The target is a BolA family transcriptional regulator from a Gammaproteobacteria bacterium.

Target sequence: MEQHHLRKSIGQIEETLKRGLEVHFLEIEDQGHLHAEHKPAKEGKLHLKMLVISDEFLDLNQIERHQKVYFILKEFLADKLHALSLETYTVSEYKSR

Starting nanobody binder, numbered sequentially along its chain: QVQLVETGGGLVQPGGSLRLSCTASGFTFKDSFMNWVRQAPGKGLEWLSLIFGKENVTSYADSVKGRFTISRDNAKNTLYLQMNSLQPDDTAVYFCARTSLLYFDLDAGSFDHWGQGTQVTVSS

Modelled complex:
């Protein structure tokens, strides 16, 4: 029941990000297991790690890239998404890492 | 050079109201995620509320939802917290804090700058 709502919310987050950003690759990891035993932010709050590859990040520094993603996801950051860890790359950066 | 200064705390009776202010300098306030956080005596930090940018997108902890209202005035570089229906459990030092742009984590308190805090005491 609770996991069903979390998967729906992850799907909504993915759709929203892809609508606001040209995404070449996106990987989303639910890190709720790191907080499962210490549940003040109970079921229904997300703790995500995201790998985002987009050439829209070209000429942006790390803070500018995070700000761009946070702005696209702002409605989730105000509600269901309590933690978001980002790894951001252009296509070229990811290939040479 | 980033500075956050809270004012407006004080002593109030149960059921009362207070409005806190936080004046910001040294950064582009209008583009920031700003928060209110409190620490009750002998307790850890409790995140209360977030406001994002010019669009007034807000979020609240369940413990204060419906009683507290976060707002901002970007022309004055000032963040506000209107607190209504105050109860003794709301007694704490209240801080304004800027969200780190490197990490976003409301539960772990990933804030890169803090004010010195303002004391709110709710007591008969």
């Amino acid at each position: 029941m609770e996991q069903h709502h979390l998967r729906k919310s992850i799907g909504q987050i993915e759709e929203t990000l892809k609508r606001g950003l040209e995404v070449h690759f996106l990987e989303i990891e639910d890190q709720g297991h790191l907080h499962a035993e210490h549940k003040p932010a109970k079921e229904g709050k997300l703790h995500l790690k995201m790998l985002v590859i987009s050439d829209e990040f070209l000429d942006l520094n790390q803070i500018e890239r995070h700000q761009k993603v946070y702005f696209i996801l702002k409605e989730f950051l105000a509600d269901k998404l309590h933690a978001l860890s980002l790894e951001t790359y252009t296509v070229s950066e990811y290939k040479s890492r | 050079q980033v500075q956050l200064v809270e004012t407006g705390g004080g002593l109030v009776q149960p059921g009362g109201s207070l409005r806190l202010s936080c004046t910001a300098s040294g950064f582009t306030f209008k583009d920031s995620f700003m928060n209110w956080v409190r620490q009750a005596p002998g307790k850890g930090l409790e995140w209360l509320s977030l406001i994002f940018g010019k669009e007034n997108v807000t979020s609240y902890a369940d413990s204060v939802k419906g009683r507290f209202t976060i707002s901002r005035d970007n022309a004055k570089n000032t963040l506000y917290l209107q607190m209504n229906s105050l109860q003794p459990d709301d007694t704490a030092v209240y801080f304004c804090a800027r969200t780190s742009l490197l990490y976003f984590d409301l539960d772990a308190g990933s804030f890169d700058h803090w004010g010195q805090g303002t004391q709110v005491t709710v007591s008969s």

All structures and shifts in binding described here come from computation, and none has been checked by experiment.

## Variant 1

Val57Asp in CDR2 and Leu102Asn in CDR3 together are expected to hurt relative to the starting design, which remains the template (the best design so far). Binder Val57 rests against target Lys74 and Glu75, while Leu102 hydrogen-bonds through its backbone to target His66. The variant cannot be placed reliably on the target. A carboxylate near target Glu75 may be repelled, but neither mutation is tested alone.

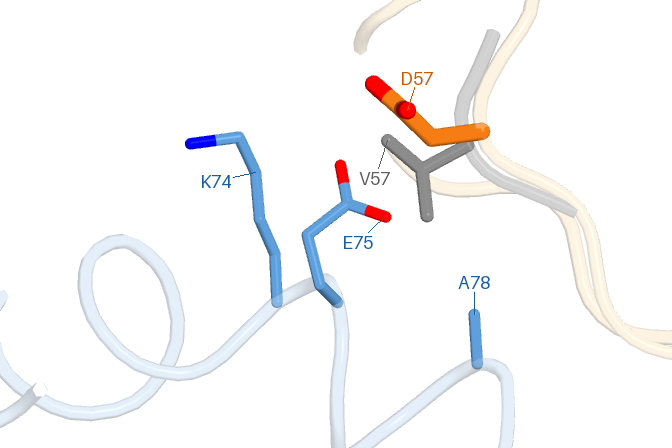
Val57Asp, overlaid on the template's pose, near target Lys74, Glu75 and Ala78, with the old side chain gray, the new one orange and target residues blue. Only one of the repeated predictions is pictured each time, with dashes for its possible hydrogen bonds; some don't hold up in repeat predictions, and the text doesn't count them.

## Variant 2

With Phe33Tyr in CDR1 and Phe52Tyr in CDR2, predicted affinity is lower. In the template, Phe33 meets target Tyr70 and Leu77, and Phe52 meets target Phe71 and Lys74. The added hydroxyls may be costly to bury there, although the variant's binding geometry is uncertain.

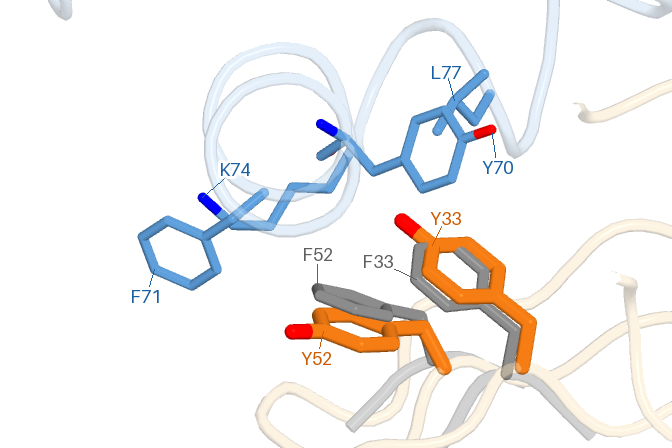
Phe33Tyr and Phe52Tyr with target Tyr70, Phe71, Lys74 and Leu77.

## Variant 3

The CDR3 pair Leu102Val and Asp105Tyr is predicted to be damaging. No dependable complex emerges. Beta-branched valine could strain the backbone that bonds to target His66, or tyrosine could be too bulky where Asp105 lies against target Ala83.

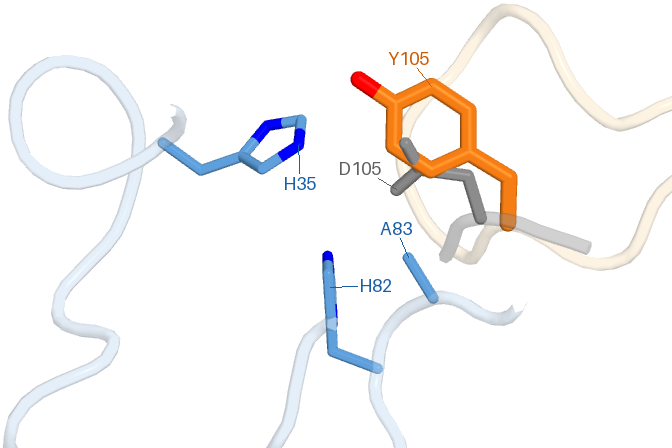
Asp105Tyr with target His35, His82 and Ala83.

## Variant 4

Lys30Glu, Leu102Ala and Asp105Ser are predicted to be strongly advantageous, and this variant becomes the template. Position 30, in CDR1, has no lasting target contact before or after. Ala102 keeps the backbone bond to target His66, and Ser105 only grazes target His82 and Ala83.

Elsewhere, binder Tyr103 gains contact with target Ala83 and Leu84, and binder Asp31 gains a backbone bond to target Gln67. Hydrogen bonds from binder Leu101 to target His66 and from binder Asp107 to target His47 disappear. Smaller side chains may let CDR3 settle more closely, though this variant cannot apportion the credit.

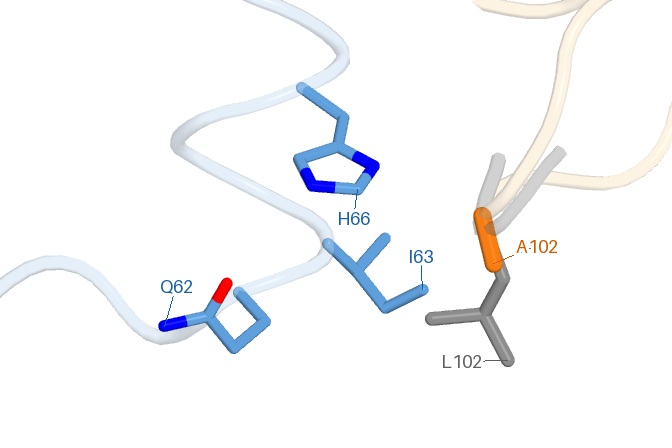
Leu102Ala with target Gln62, Ile63 and His66.

## Variant 5

Phe104Gly in CDR3 is expected to hurt badly. Phe104 nestles among target Tyr70, Leu77, Leu81, His82, Ala83 and Leu84, and its backbone hydrogen-bonds to that tyrosine and to the main chain of target Leu84. The variant has no trustworthy placement. Glycine probably both empties this largely hydrophobic site and loosens the loop.

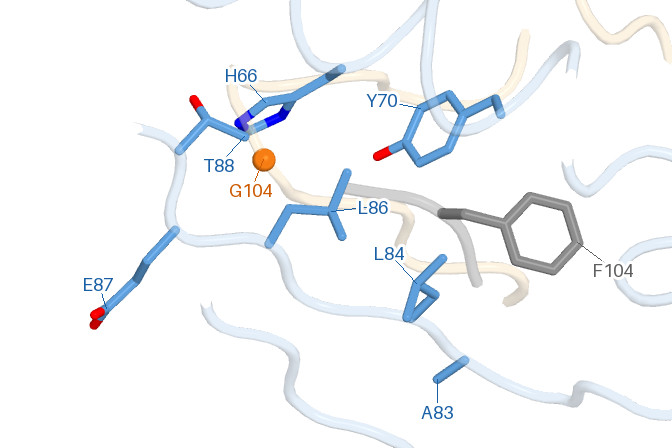
Phe104Gly, overlaid on the template's pose, with target His66, Tyr70, Ala83 and Leu84.

## Variant 6

Predicted affinity is much lower with Phe52Tyr, Phe104Trp and Asp107Asn. In the template, Asp107 in CDR3 forms a salt bridge with target Lys39 and a hydrogen bond with target His82. Asparagine removes the charge, tryptophan may overfill the Phe104 site, and Tyr52 again adds a hydroxyl near target Phe71. Without a reliable model, these causes remain guesses.

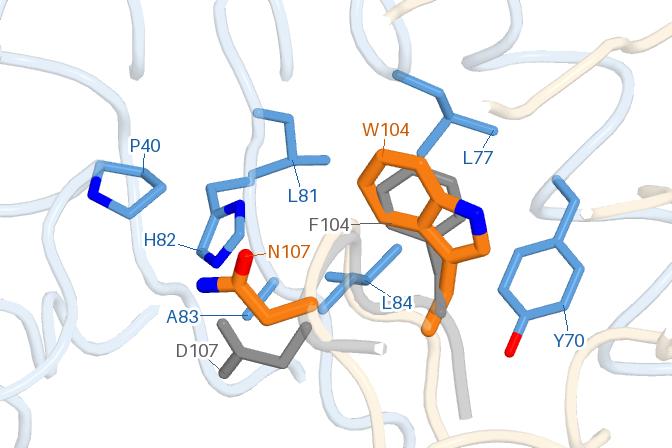
Phe104Trp and Asp107Asn with target Tyr70, Leu77, His82 and Leu84.

## Variant 7

Ala108Pro in CDR3 is expected to help, and it joins the template. Neither residue makes steady contact with the target. Binder Phe52 loses target Phe71, binder Val57 loses target Lys74, and the salt bridge to target Lys39 goes, so the contacts do not explain the gain. Proline may stiffen the loop in a useful shape.

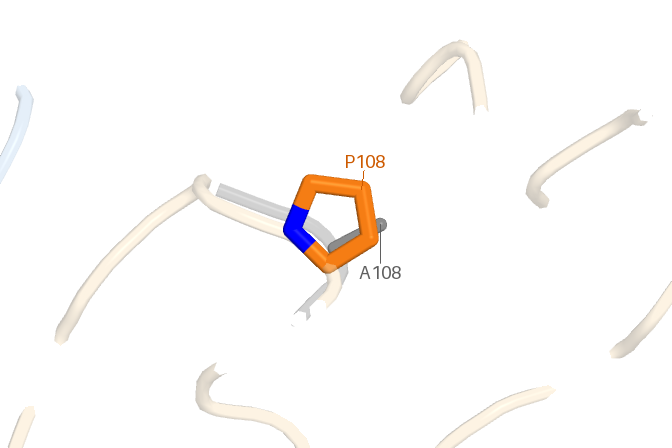
Ala108Pro, with no target residue near enough to draw.

## Variant 8

Combining Phe52Lys, Ser59Gly and Tyr103Phe is predicted to be severely damaging. Phe52 now lies against target Lys74, Leu77 and Ala78, Ser59 in CDR2 hydrogen-bonds to the backbone of target Ala78, and Tyr103 touches target Leu84 and Ser85. The new contacts cannot be read with confidence. Lysine may be repelled by target Lys74, while the other mutations each remove a hydroxyl.

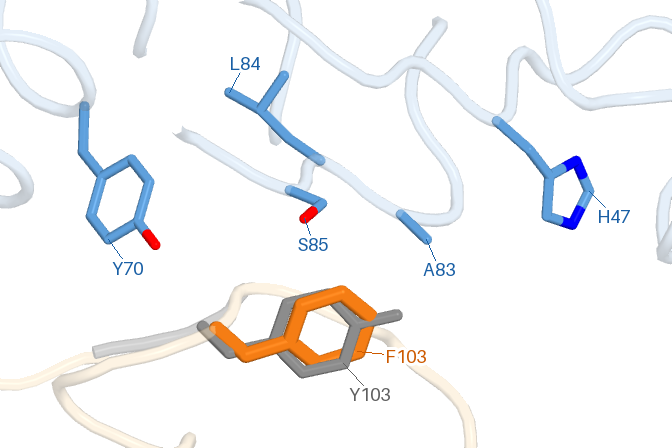
Tyr103Phe with target Tyr70, Ala83, Leu84 and Ser85.

## Variant 9

The reversion Ser105Asp gives much lower predicted affinity. Both residues touch target Ala83, but with aspartate, binder Tyr103 loses contact with target Leu84. This isolated change suggests that a small, neutral residue suits position 105, and that serine contributes to the gain in variant 4.

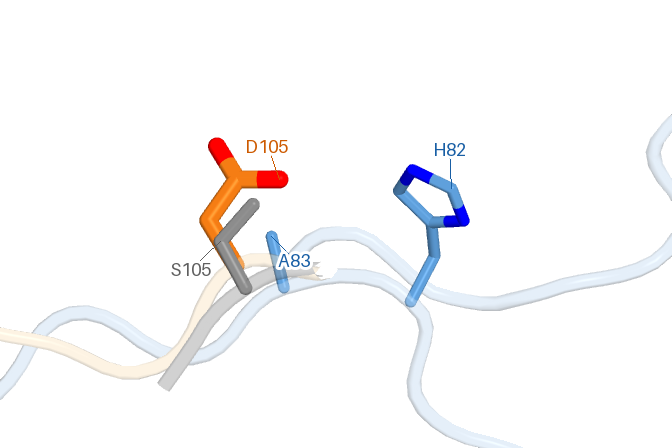
Ser105Asp with target His82 and Ala83.

## Variant 10

Phe52Thr, Leu106Glu and Asp107Thr are expected to hurt greatly. In the template, Leu106 in CDR3 leans on target His82 and pairs with its backbone, while Asp107 only brushes target His38 and His82. The variant's placement is unresolved. Lost hydrophobic surface at positions 52 and 106 is a plausible cause.

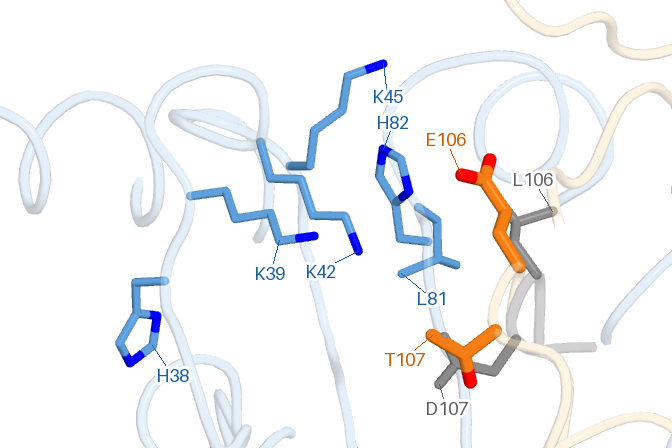
Leu106Glu and Asp107Thr with target His38, Lys39, Lys45 and His82.

## Variant 11

For Phe52Val, Ser59Val and Phe104Gln, predicted affinity is far lower. No convincing complex forms in the model. Val52 offers less surface than the ring, Val59 cannot make serine's side-chain hydrogen bond, and Gln104 brings a polar amide to the site lined by target Leu77, Leu81 and Leu84. Any of these could contribute.

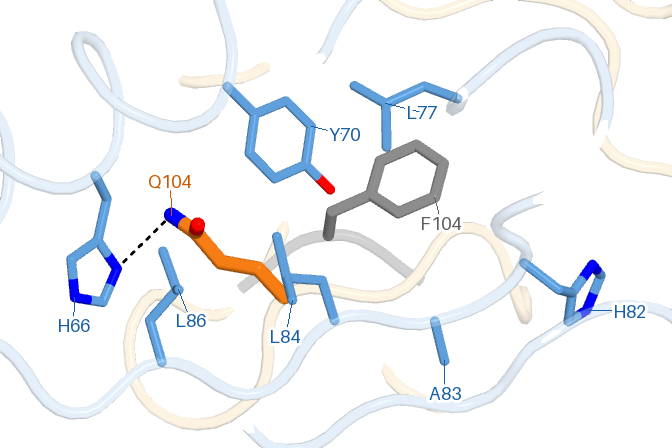
Phe104Gln with target Tyr70, Leu77, His82 and Leu84.

## Variant 12

Thr99Arg and Tyr103Asn, both in CDR3, are predicted to be advantageous and pass into the template. Position 99 has no persistent target contact with either residue. Asn103 keeps the backbone bond to target Tyr70 and the contact with target Ser85, gives up target Leu84, and adds a hydrogen bond to the backbone of target Leu86.

The binder also shifts. Its framework Trp47 reaches target Ala78, its Phe52 trades target Lys74 for Tyr70, and its Phe33 leaves target Leu77. Binder Glu55 exchanges a salt bridge with target Lys74 for contact with target Phe71. The new bond to the target's strand may drive the gain, but an indirect effect of Arg99 is also possible.

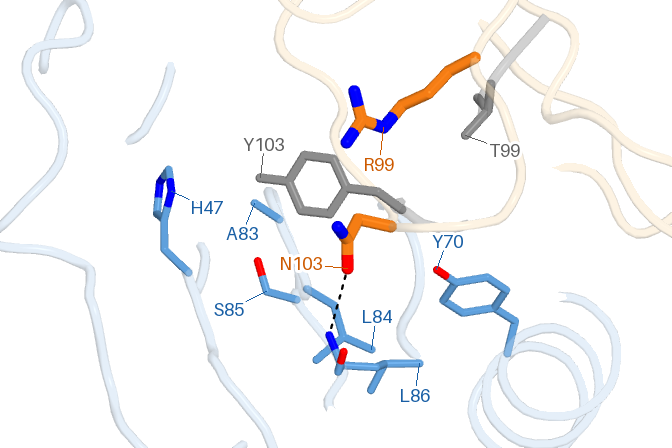
Tyr103Asn and Thr99Arg with target Tyr70, Leu84, Ser85 and Leu86.

## Variant 13

Ala102Gly is predicted to be highly damaging. The backbone bonds to target His66 and Tyr70 survive, but neighboring binder Leu101 loses both its packing and its backbone bond with target Tyr70. Glycine's flexibility probably unsettles this stretch of CDR3.

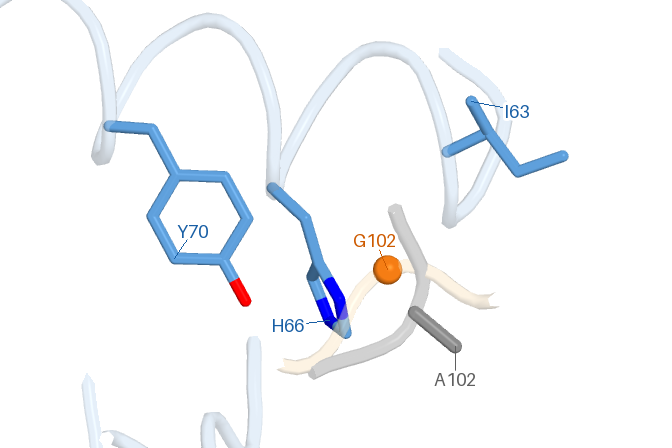
Ala102Gly with target Ile63, His66 and Tyr70.

## Variant 14

Together, Glu55Leu, Leu101His and Ala102Tyr give much lower predicted affinity. Leu55 in CDR2 still touches target Phe71, but His101 keeps none of leucine's hold on target Ile63, Gln67 and Tyr70. Tyr102 retains its backbone bonds and adds packing against target Ile63 and His66. Binder Ser59 gains target Leu77, while binder Asn103 loses its bond to target Tyr70. The losses around that tyrosine seem to outweigh the gains.

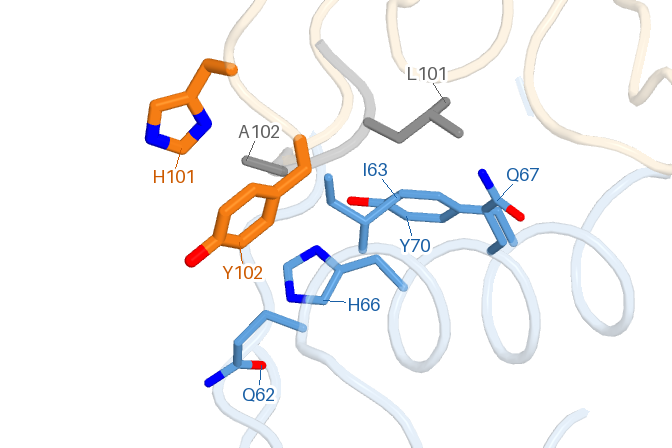
Ala102Tyr and Leu101His with target Ile63, His66, Gln67 and Tyr70.

## Variant 15

Val57Tyr with Asp107Arg is expected to hurt substantially. Position 57 moves from target Phe71 and Lys74 to target Leu77 and Ala78, hydrogen-bonding to their backbones, and position 107 loses its faint contact with target His82. The binder shifts, breaking the bonds from Ala102 and Asn103 to target Tyr70 and from Asn103 to target Leu86. The larger CDR2 residue may gain its contacts by unseating CDR3.

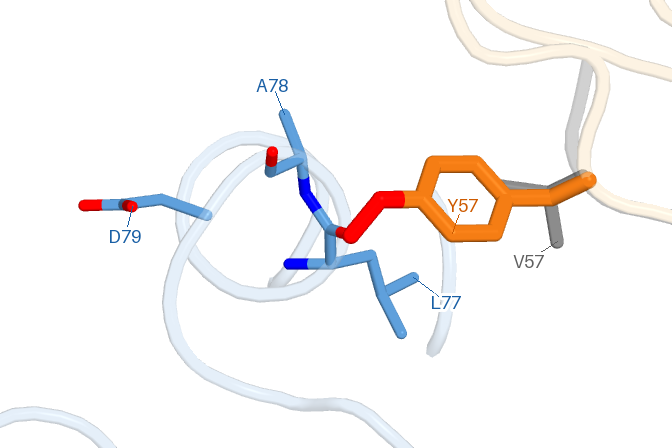
Val57Tyr, with the template laid onto the new pose, near target Leu77, Ala78 and Asp79.

## Variant 16

Phe52Met, Leu101Gly and Leu106Glu are predicted to be very damaging. Met52 keeps target Tyr70 but swaps target Leu77 for Gln67. Glu106 retains leucine's contacts and adds a salt bridge to target Lys45 and a hydrogen bond to target His82. Binder Ala102 gains packing with target Ile63 and His66, and binder Asn103 bonds to that histidine.

However, Gly101 makes no lasting contact, and Asn103 loses its backbone bond to target Tyr70. As in variant 14, new contacts appear unable to make up for losing Leu101, although that mutation is never isolated.

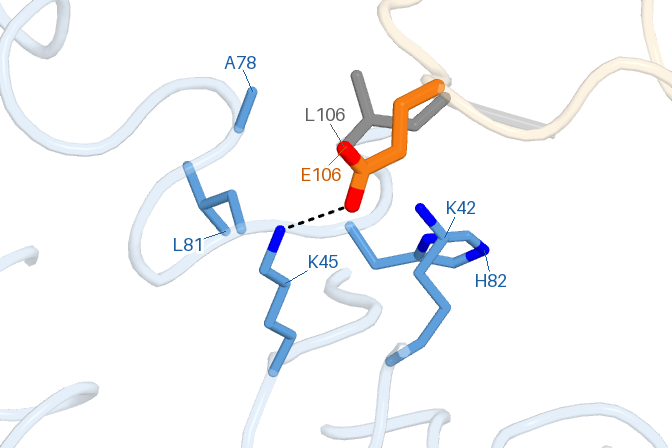
Leu106Glu with target Lys45, Ala78, Leu81 and His82.

## Final design

The best design is variant 12, with much higher predicted affinity than the start and a confidently modelled interface. It carries Lys30Glu, Thr99Arg, Leu102Ala, Tyr103Asn, Asp105Ser and Ala108Pro.

Final sequence: QVQLVETGGGLVQPGGSLRLSCTASGFTFEDSFMNWVRQAPGKGLEWLSLIFGKENVTSYADSVKGRFTISRDNAKNTLYLQMNSLQPDDTAVYFCARRSLANFSLDPGSFDHWGQGTQVTVSS

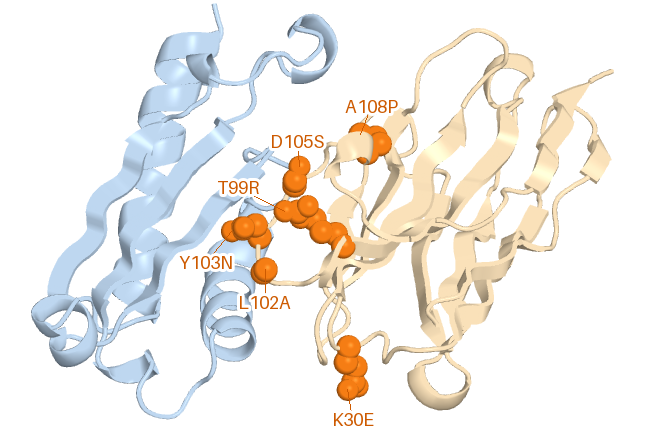
The final complex, with the target pale blue, the binder pale orange and side chains that differ from the start as orange spheres.

## What this target wants

The predictions favor a CDR3 that spans the target's helix at His66 and Tyr70 and its strand from Ala83 to Leu86. Binder Phe104 fills the hydrophobic site between them, flanked by Leu101 on the helix and Leu106 at target His82. Many of the hydrogen bonds use the binder's backbone, so loop shape appears to matter. The favored residues are alanine at 102, small neutral serine at 105 and proline at 108, plus a hydrogen-bonding asparagine at 103, tested only alongside Arg99. Outside CDR3, binder Phe33, Phe52 and Val57 supply nonpolar surface around target Tyr70, Phe71 and Leu77, and binder Ser59 bonds to the target backbone.

The predictions most clearly disfavor glycine at 102 or 104 and aspartate at 105. Every variant replacing Phe52, Val57, Leu101, Leu106 or Asp107 also has lower predicted affinity, though always with other mutations present. Added contacts are not expected to help when they come at the cost of CDR3's backbone bonds to target Tyr70.